Researcher: The target is the copper chaperone PCu(A)C from an Acetobacteraceae bacterium, and the binder is an antibody Fv, numbered sequentially along each chain.

Target: MRWAAAGFLAASVAAVPAAAEGAIDVSRAWTPAVGQARVDAPIYMTVTNHGDAPDSLVRVRCPADLADATEKHATDRGEGGTAMREVKSLAVPAGGTVTLAPDGSHLMLLNVREPLREGQTFRCSLVFQKAGTIPVEVRVAPGGAKEAP

Starting design: VH: EVQLQESGPSLVKPSQTLSLTCSVTGDSVTRYEKSWIRKFPGNKLEYMGYIDHHGDTFYHPSLKSRISITRDTSKNQYYLQLNSVTTEDTATYYCASGRFLVWGAGTTVTVSS VL: DIVLTQSPATLSVTPGDSVSLSCRASQSIFDFLHWYQQKSHESPRLLIKYAGTLVSGIPSRFSGSGSGTDFTLSINSVETEDFGMYFCQQVLPELATFGGGTKLEIK

The predicted pose of the binder on its target:
């Protein structure tokens, strides 16, 4: 008699974002660690618009005891090199994906109050013009990181 | 330590404009959102609106036609104006900073003839 | 508007009792809920931020739990200085709203 061991593989099902009514999905939000207070820190993420209409990120709120403000920055490339500038919104095309990454557009925490240490998390809210407000958990990656932890 | 202190009249007549000042110490008035909240008799709290880092404002939809929030960075102050008040505007008014992390002591305003 | 309903309206207890205060939201606010204590003629004092994070300087007998629409503030072994009003507040959308409050009073 052979015993068939029914091994149940516990598949770790990554929680699918609750994309009920909203067409916007935000994933892989992160910031590299910073070793000192009173510096600016970037936030990177992937924003996917599953809808057939364009949307825009119009406001970002991170905890007020974390930083003075949160801004949206575009990266311009041109004469004189690369420059970052604050923008009023970040567009997310219909059916498109926008990656906020170290060499592109990103969010910026202004004047963080405490060092950001690897392994910390914090919660921000992103306000989209059509999709409304979406909470995002941001993870602190190792210093100098180029990708999400 | 950031501190906020409300000041202004304690009595305003109906149809007049209520004007309040929030004096900020320990930080710049331009840091964080700066808000106004009021507490009615009966302990109901109402968020009235804010002015943000850039000077952009948000107002409660029910107040939008008669509220104004402004600031003066040279005085480190921000202000509430509420036009055309009625007795239903009688409340204790609070200023707050940092998405409600720090609150002022509050000032009671009575609207009565 | 997101409506927050607090219950009970009044809770009468003896010092040393453990209590739970309820806040229910009319729609999901995830964990974007704050809890405040307010004593007579004072400004609100922030106790718990983001449903479960205890604010620095607040006694560890206070705790918060919940997400989505159902939230609880717990006080383990109530002390005499804990009597007063307790409010919940949601901060998810631009328009923040408050619950109607729970009065914690001595029996």
């Amino acid at each position: 008699m052979r015993w068939a061991a029914a091994g149940f593989l516990a598949a770790s099902v990554a929680a699918v974002p609750a994309a009920a009514e909203g067409a916007i999905d935000v994933s892989r939000a992160w910031t590299p660690a910073v070793g000192q207070a009173r510096v600016d820190a970037p936030i990177y993420m992937t924003v996917t618009n599953h809808g057939d209409a364009p949307d825009s990120l119009v406001r970002v709120r991170c905890p007020a005891d974390l930083a003075d403000a949160t801004e949206k920055h575009a990266t311009d490339r041109g004469e004189g090199g690369t420059a970052m500038r604050e923008v009023k919104s970040l567009a997310v095309p219909a059916g498109g994906t926008v990656t906020l990454a170290p060499d592109g557009s990103h969010l910026m925490l202004l004047n963080v109050r405490e060092p950001l240490r690897e392994g910390q998390t914090f919660r921000c809210s992103l306000v989209f013009q059509k999709a409304g407000t979406i909470p995002v958990e941001v993870r602190v990656a190792p210093g100098g990181a180029k990708e999400a932890p | 330590e950031v501190q906020l202190q409300e000041s202004g009249p304690s009595l305003v007549k109906p149809s007049q404009t209520l004007s309040l000042t929030c004096s900020v110490t320990g930080d710049s008035v331009t840091r964080y959102e700066k808000s106004w909240i009021r507490k009615f008799p009966g302990n109901k709290l109402e968020y009235m609106g804010y002015i943000d880092h850039h000077g952009d404002t948000f107002y409660h939809p029910s107040l939008k036609s008669r509220i104004s929030i402004t600031r003066d960075t040279s005085k480190n102050q921000y202000y509430l104006q509420l036009n055309s008040v009625t007795t239903e505007d009688t409340a204790t008014y609070y200023c707050a900073s940092g998405r409600f992390l720090v609150w002022g002591a509050g000032t009671t305003v009575t609207v009565s003839s | 508007d997101i409506v927050l309903t607090q219950s009970p309206a009044t809770l009468s207890v003896t010092p040393g009792d453990s209590v739970s205060l309820s806040c229910r939201a009319s729609q999901s606010i995830f964990d974007f809920l704050h809890w405040y204590q307010q004593k007579s003629h004072e400004s609100p004092r922030l106790l718990i931020k983001y449903a479960g994070t205890l604010v620095s300087g607040i006694p560890s007998r206070f705790s918060g739990s919940g997400s989505g629409t159902d939230f609880t503030l717990s006080i383990n072994s109530v002390e005499t200085e804990d009597f007063g009003m307790y409010f919940c507040q949601q901060v998810l959308p631009e328009l923040a709203t408050f619950g109607g409050g729970t009065k914690l009073e001595i029996k």

How does it sit?

Modeller: All structures and binding outcomes here are computed, and none is measured. The antibody lies across a charged face of strands and loops. Heavy E33, heavy D52 and light E94 pair with target R59 and R61, while heavy R31 and H54 meet target D68 and E86. Light F30, F32 and L92 cover target S125, T133 and P135.

Researcher: Take L to N at heavy position 101 with D to Y at light position 31. L101 rests against target A64 and D65, and D31 forms a salt bridge with target R123. How does this variant bind compared with the parent sequence, our best so far?

Modeller: It is predicted to bind far more weakly, with no reliable pose. Losing a nonpolar contact, a charge pair or both could explain that.

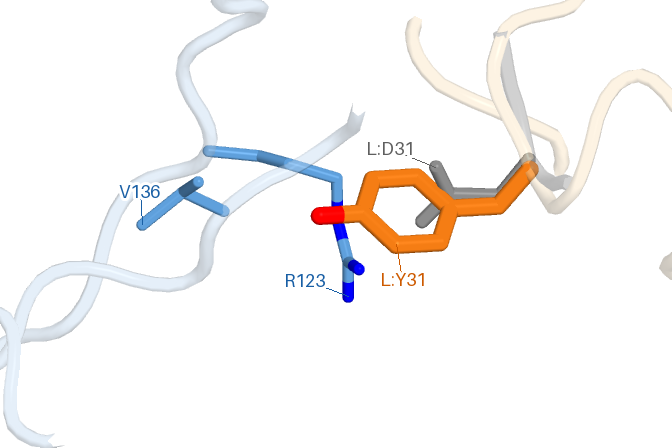
D to Y at light position 31 is overlaid on the parent pose near target R123 and V136, with the old side chain gray, the new one orange and the target blue. Here and below, any dashes link polar atoms that lie close in one sampled model; the description keeps to bonds found in a majority of the models.

Researcher: Heavy E33 pairs with target R61. Does E to L at position 33 give the target a stronger partner?

Modeller: No, a much weaker one in the prediction, and its placement is uncertain. Leucine cannot balance arginine's charge, so this salt bridge probably matters.

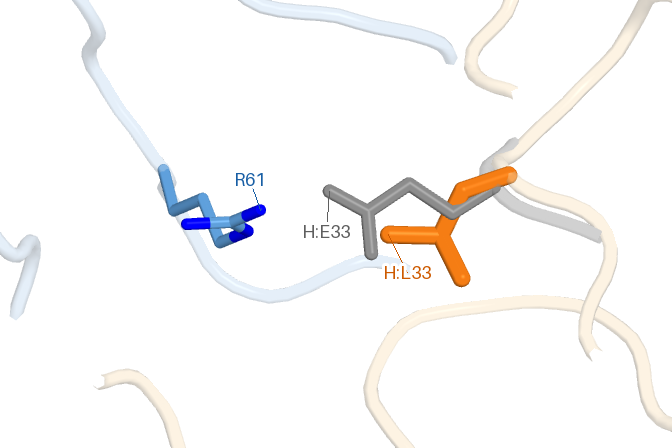
E to L at heavy position 33 is overlaid on the parent pose beside target R61.

Researcher: Consider Y to D at heavy position 32, H to F at heavy 53 and E to F at light 94. On the target, Y32 touches A64, D68 and R113, H53 touches A69, and E94 pairs with R59 and R61. What would you expect?

Modeller: Probably much weaker binding. No dependable pose emerges. An acid near target D68 and the loss of one near the arginines are both plausible causes.

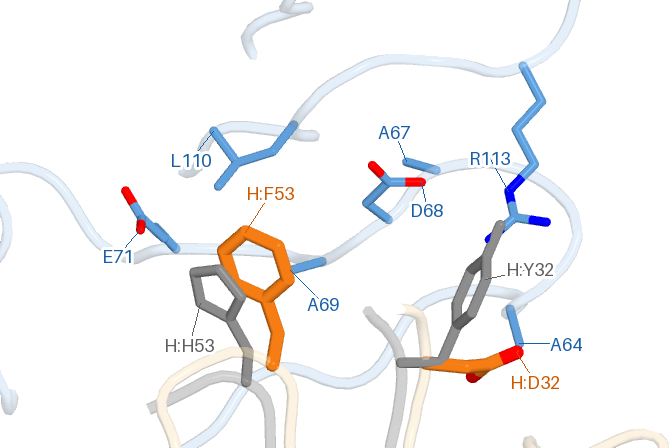
Y to D at heavy position 32 and H to F at heavy 53 appear with target A64, D68, A69, E71 and R113.

Researcher: Next come D to W at heavy position 27, L to R at heavy 101 and L to S at light 92. D27 pairs with target R113, L101 meets A64 and D65, and L92 meets T133. Is affinity enhanced?

Modeller: No, predicted affinity is greatly diminished, and the complex is too uncertain to read. A salt bridge and the leucine contacts are altered together, so no single replacement can be blamed.

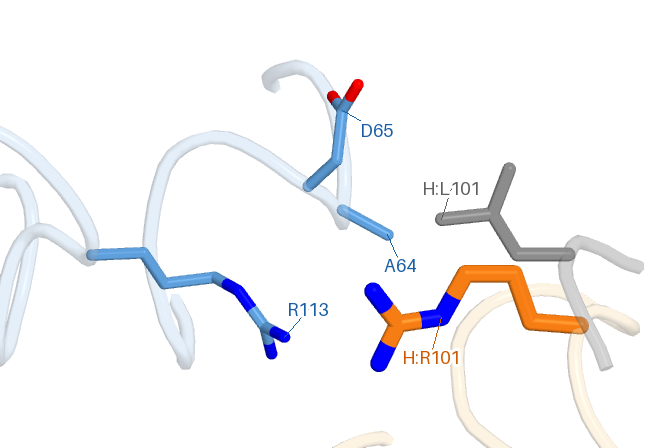
L to R at heavy position 101 appears with target A64, D65 and R113.

Researcher: How does Y to G at heavy position 32 compare? That tyrosine lies against target A64, D68 and R113, and hydrogen bonds to R113.

Modeller: It is predicted to bind more tightly and becomes the parent sequence. G32 makes a backbone-to-backbone hydrogen bond with target D68. Heavy E33 now also presses against R61, though light D31 loses some contact with R123. Removing the ring probably lets the backbones approach.

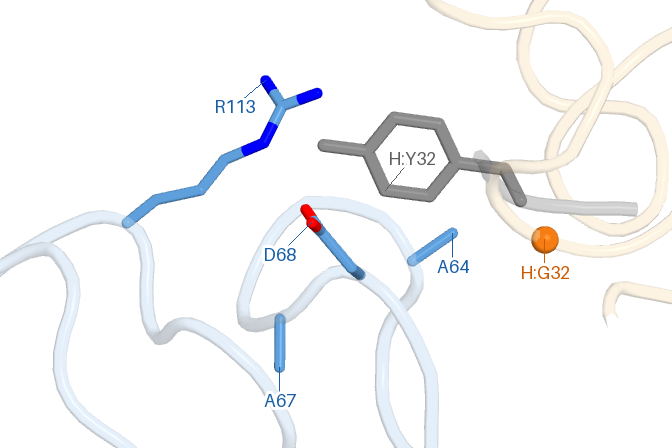
Y to G at heavy position 32 appears with target A64, A67, D68 and R113.

Researcher: Now H to R at heavy position 54, G to P at heavy 98 and F to H at light 30. H54 hydrogen bonds to target E86, G98 grazes A64, and F30 rests on P135. Is this a stronger partner?

Modeller: Yes, the prediction is stronger, and all three carry forward. R54 forms a salt bridge with E86, while P98 and H30 keep their predecessors' contacts. Heavy H53 gains a hydrogen bond to target E71, although several contacts with R61 fade. The new charge pair is a likely contributor, but it is not isolated.

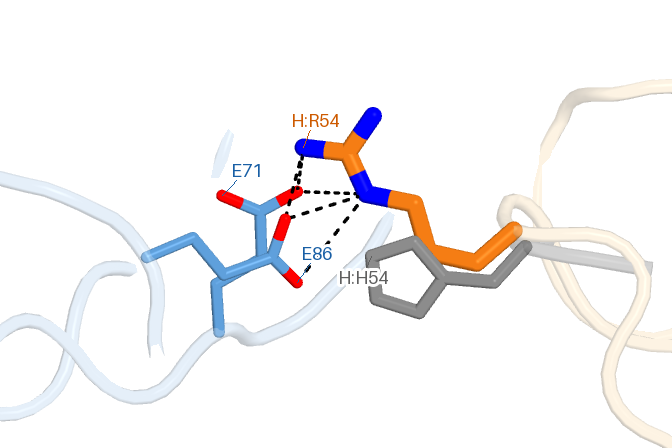
H to R at heavy position 54 appears with target E71 and E86.

Researcher: What would K to W at heavy position 34, E to D at light 94 and A to W at light 96 do? Only E94 has a steady contact, pairing with target R59.

Modeller: Probably weaken binding greatly. D94 pairs with both R59 and R61, and W96 lies against R61, while W34 makes no lasting contact. However, heavy D52 loses its bridge to R59, and light F32 leaves target R123 and C124. The new contacts may come at the expense of better ones.

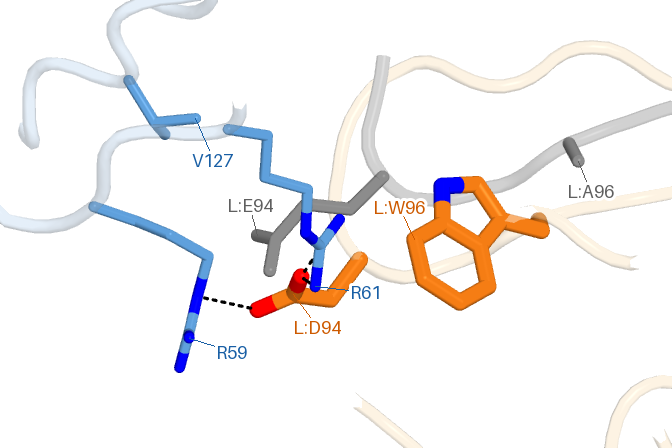
E to D at light position 94 and A to W at light 96 appear with target R59, R61 and V127.

Researcher: Keep those light replacements, E to D at 94 and A to W at 96, and add T to S at heavy position 30, which has no steady target contact. Does affinity rise over the parent sequence?

Modeller: No, computed affinity falls sharply. S30 stays clear of the target, D94 and W96 behave as before, and heavy D52 again loses R59. That casts suspicion on the shared light replacements.

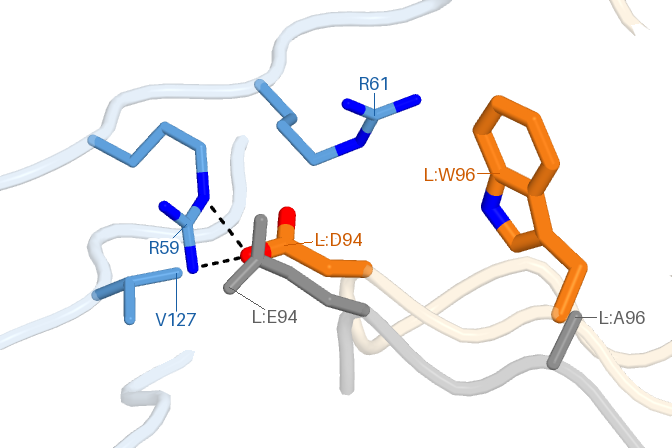
Target R59, R61 and V127 are drawn around E to D at light position 94 and A to W at light 96.

Researcher: And the same light pair with R to K at heavy position 31, where the arginine bridges to target D68?

Modeller: It is modelled as binding far more weakly. K31 keeps the bridge, and D94 reaches both arginines, but W96 only brushes R61. Heavy Y50 trades its hydrogen bond to R59 for one to R61. Disturbance around R59 may be the common problem.

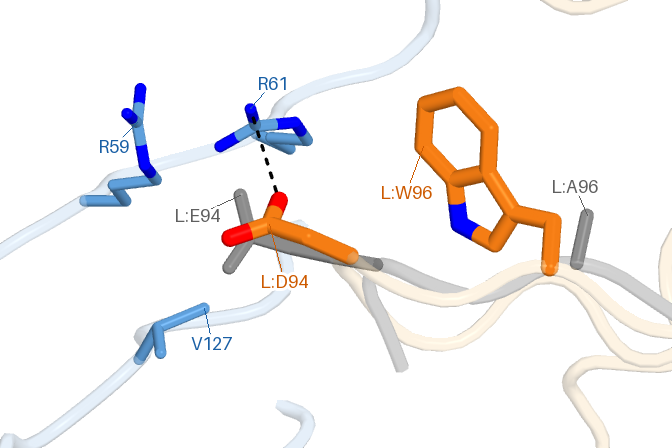
E to D at light position 94 and A to W at light 96 are shown beside target R59, R61 and V127.

Researcher: Heavy F58 has no persistent target contact. Does F to L at position 58 make a stronger partner?

Modeller: No, a far weaker one is predicted. L58 makes no steady contact either, yet the pose shifts. Heavy R31 gives up its bridge to target D68 and meets A64 and R113, and heavy D52 loses R59. The ring may support the binding loops indirectly.

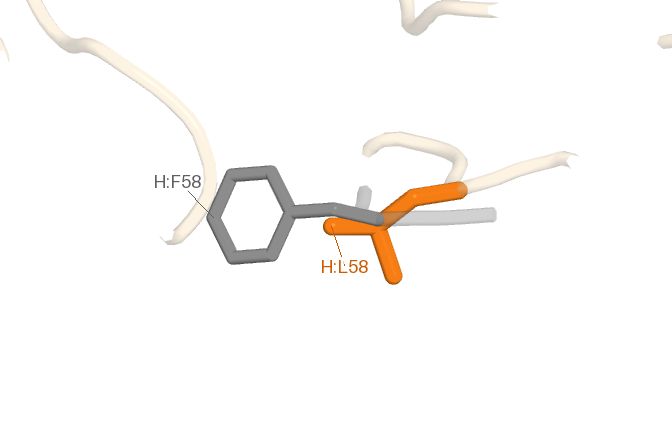
F to L at heavy position 58 is shown, with no target residue close enough to draw.

Researcher: What do you expect from L to I at heavy position 101 with F to V at light 32? L101 now just skims target D65, while F32 spans R123, C124, S125 and P135.

Modeller: Probably a large loss of binding, and no pose is trustworthy. Valine seems too small to cover that patch, though the isoleucine could contribute too.

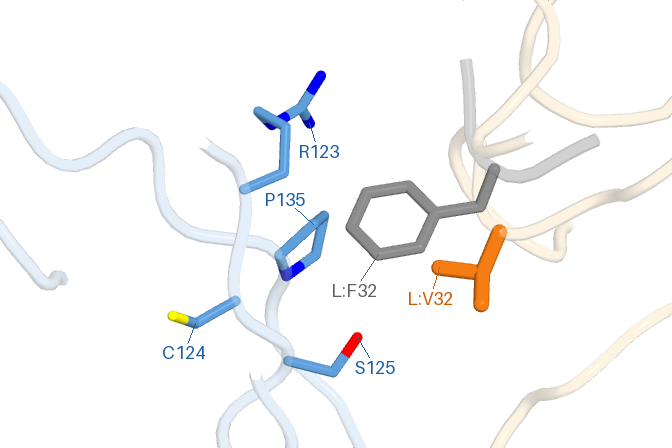
F to V at light position 32 appears with target R123, C124, S125 and P135.

Researcher: Consider G to Y at heavy position 32 with H to L at heavy 53. G32 bonds to the backbone of target D68, and H53 touches A69 and hydrogen bonds to E71. Is affinity enhanced?

Modeller: No, it is predicted to drop steeply. Y32 recovers its original contacts in place of the backbone bond, L53 keeps only A69, and the pose moves. This fits the earlier preference for glycine, and losing the bond to E71 may add to the cost.

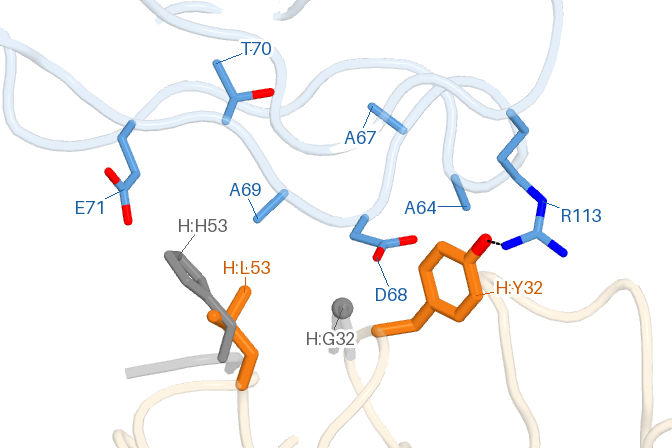
G to Y at heavy position 32 and H to L at heavy 53 appear with target A64, D68, A69, E71 and R113.

Researcher: How about R to K at heavy position 54, R to V at heavy 99 and E to D at light 94? R54 pairs with target E86 and E94 with R59. R99 touches A64 and bonds to the backbone of A67, near positive R113.

Modeller: This variant is expected to bind more weakly. K54 keeps E86 but sits near target K72, a like charge, and V99 retains only A64. D94 holds R59 and adds a backbone hydrogen bond with R61, while heavy D52 loses R59. Any of these replacements could be responsible.

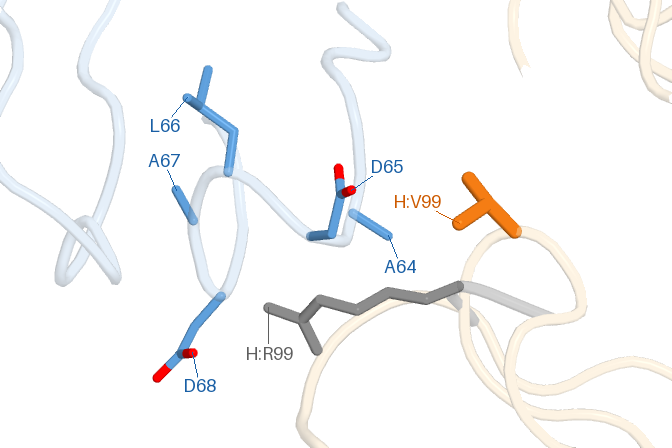
R to V at heavy position 99 appears with target A64, D65, A67 and D68.

Researcher: Take R to K at heavy position 31 with I to V at light 29. R31 pairs with target D68, and I29 makes no steady contact. Is the partner stronger?

Modeller: Yes, stronger by prediction, and this becomes the parent sequence. K31 keeps the salt bridge and V29 stays off the target, so the contacts do not explain the gain. It does suggest that lysine was not the problem in its earlier combination.

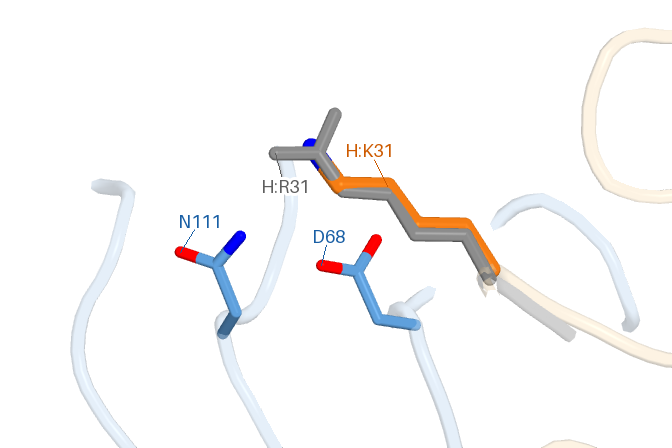
R to K at heavy position 31 appears with target D68 and N111.

Researcher: On this parent sequence, what would E to D at light position 94 and A to W at light 96 do by themselves? E94 pairs with target R59 and touches V127, while A96 has no stable contact.

Modeller: Probably weaken binding severely, with no credible pose. The pair is therefore unfavorable without any heavy replacement. The shorter acid, the bulky tryptophan or both may disrupt the fit around the arginines.

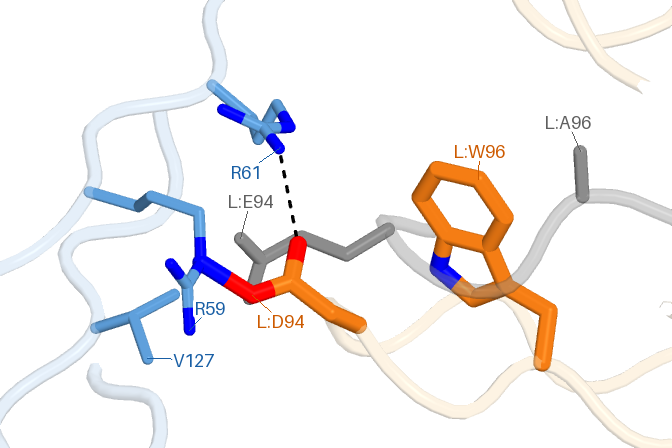
E to D at light position 94 and A to W at light 96 are drawn with target R59, R61 and V127.

Researcher: In the heavy chain, take K to L at position 31, Y to R at 50 and D to Y at 56. K31 pairs with target D68, Y50 lies against R59 and R61 and bonds to R59, and D56 grazes R59 and K88. Is affinity enhanced?

Modeller: No, modelled affinity is much diminished. L31 touches D68 without a salt bridge, R50 brings positive charge beside R59 and R61, and Y56 has no steady contact. Heavy R99 also loses a bridge to D68. Poorer charge matching is the likely cause.

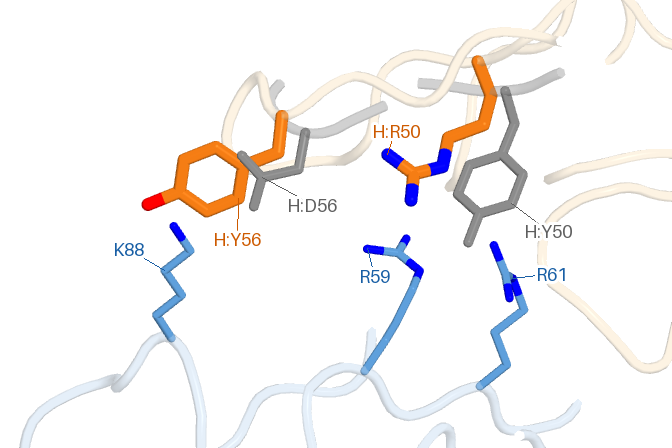
Y to R at heavy position 50 and D to Y at heavy 56 appear with target R59, R61 and K88.

Researcher: Which design is best overall?

Modeller: The one carrying heavy K31, G32, R54 and P98 with light V29 and H30. It is predicted to bind far better than the start, with a confidently modelled interface.

Final design: VH: EVQLQESGPSLVKPSQTLSLTCSVTGDSVTKGEKSWIRKFPGNKLEYMGYIDHRGDTFYHPSLKSRISITRDTSKNQYYLQLNSVTTEDTATYYCASPRFLVWGAGTTVTVSS VL: DIVLTQSPATLSVTPGDSVSLSCRASQSVHDFLHWYQQKSHESPRLLIKYAGTLVSGIPSRFSGSGSGTDFTLSINSVETEDFGMYFCQQVLPELATFGGGTKLEIK

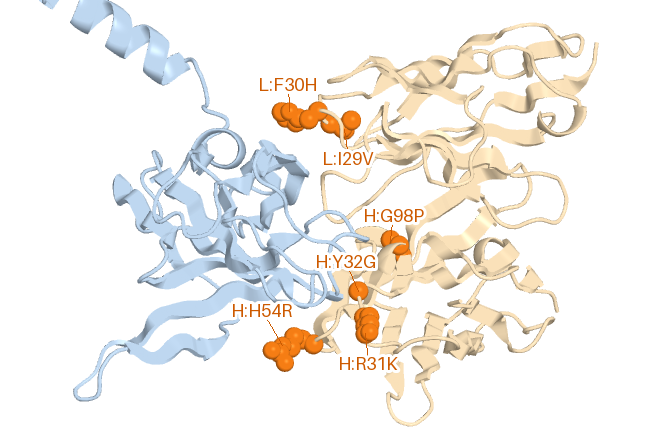
The final complex shows the target in pale blue, the binder in pale orange and side chains that differ from the start as orange spheres.

Researcher: What does this target want from a binder?

Modeller: The predictions favor matching its charges patch by patch. Target R59 and R61 suit acids at heavy 33, heavy 52 and light 94, preferably glutamate at 94, with heavy Y50 alongside. Target D68, E71 and E86 suit heavy K31, R99 and R54, with H53 as a hydrogen-bonding partner. Glycine at heavy 32 appears to let the backbone reach D68. Light D31 and K49 pair with target R123 and D65, while light H30, F32 and L92 cover the patch around P135. Support for many of these comes only from contacts and combined replacements.

The predictions argue against removing the acid at heavy 33, putting bulk back at heavy 32, combining light D94 with W96, and probably adding positive charge beside R59 and R61. They also favor keeping heavy F58, even though it makes no steady contact with the target.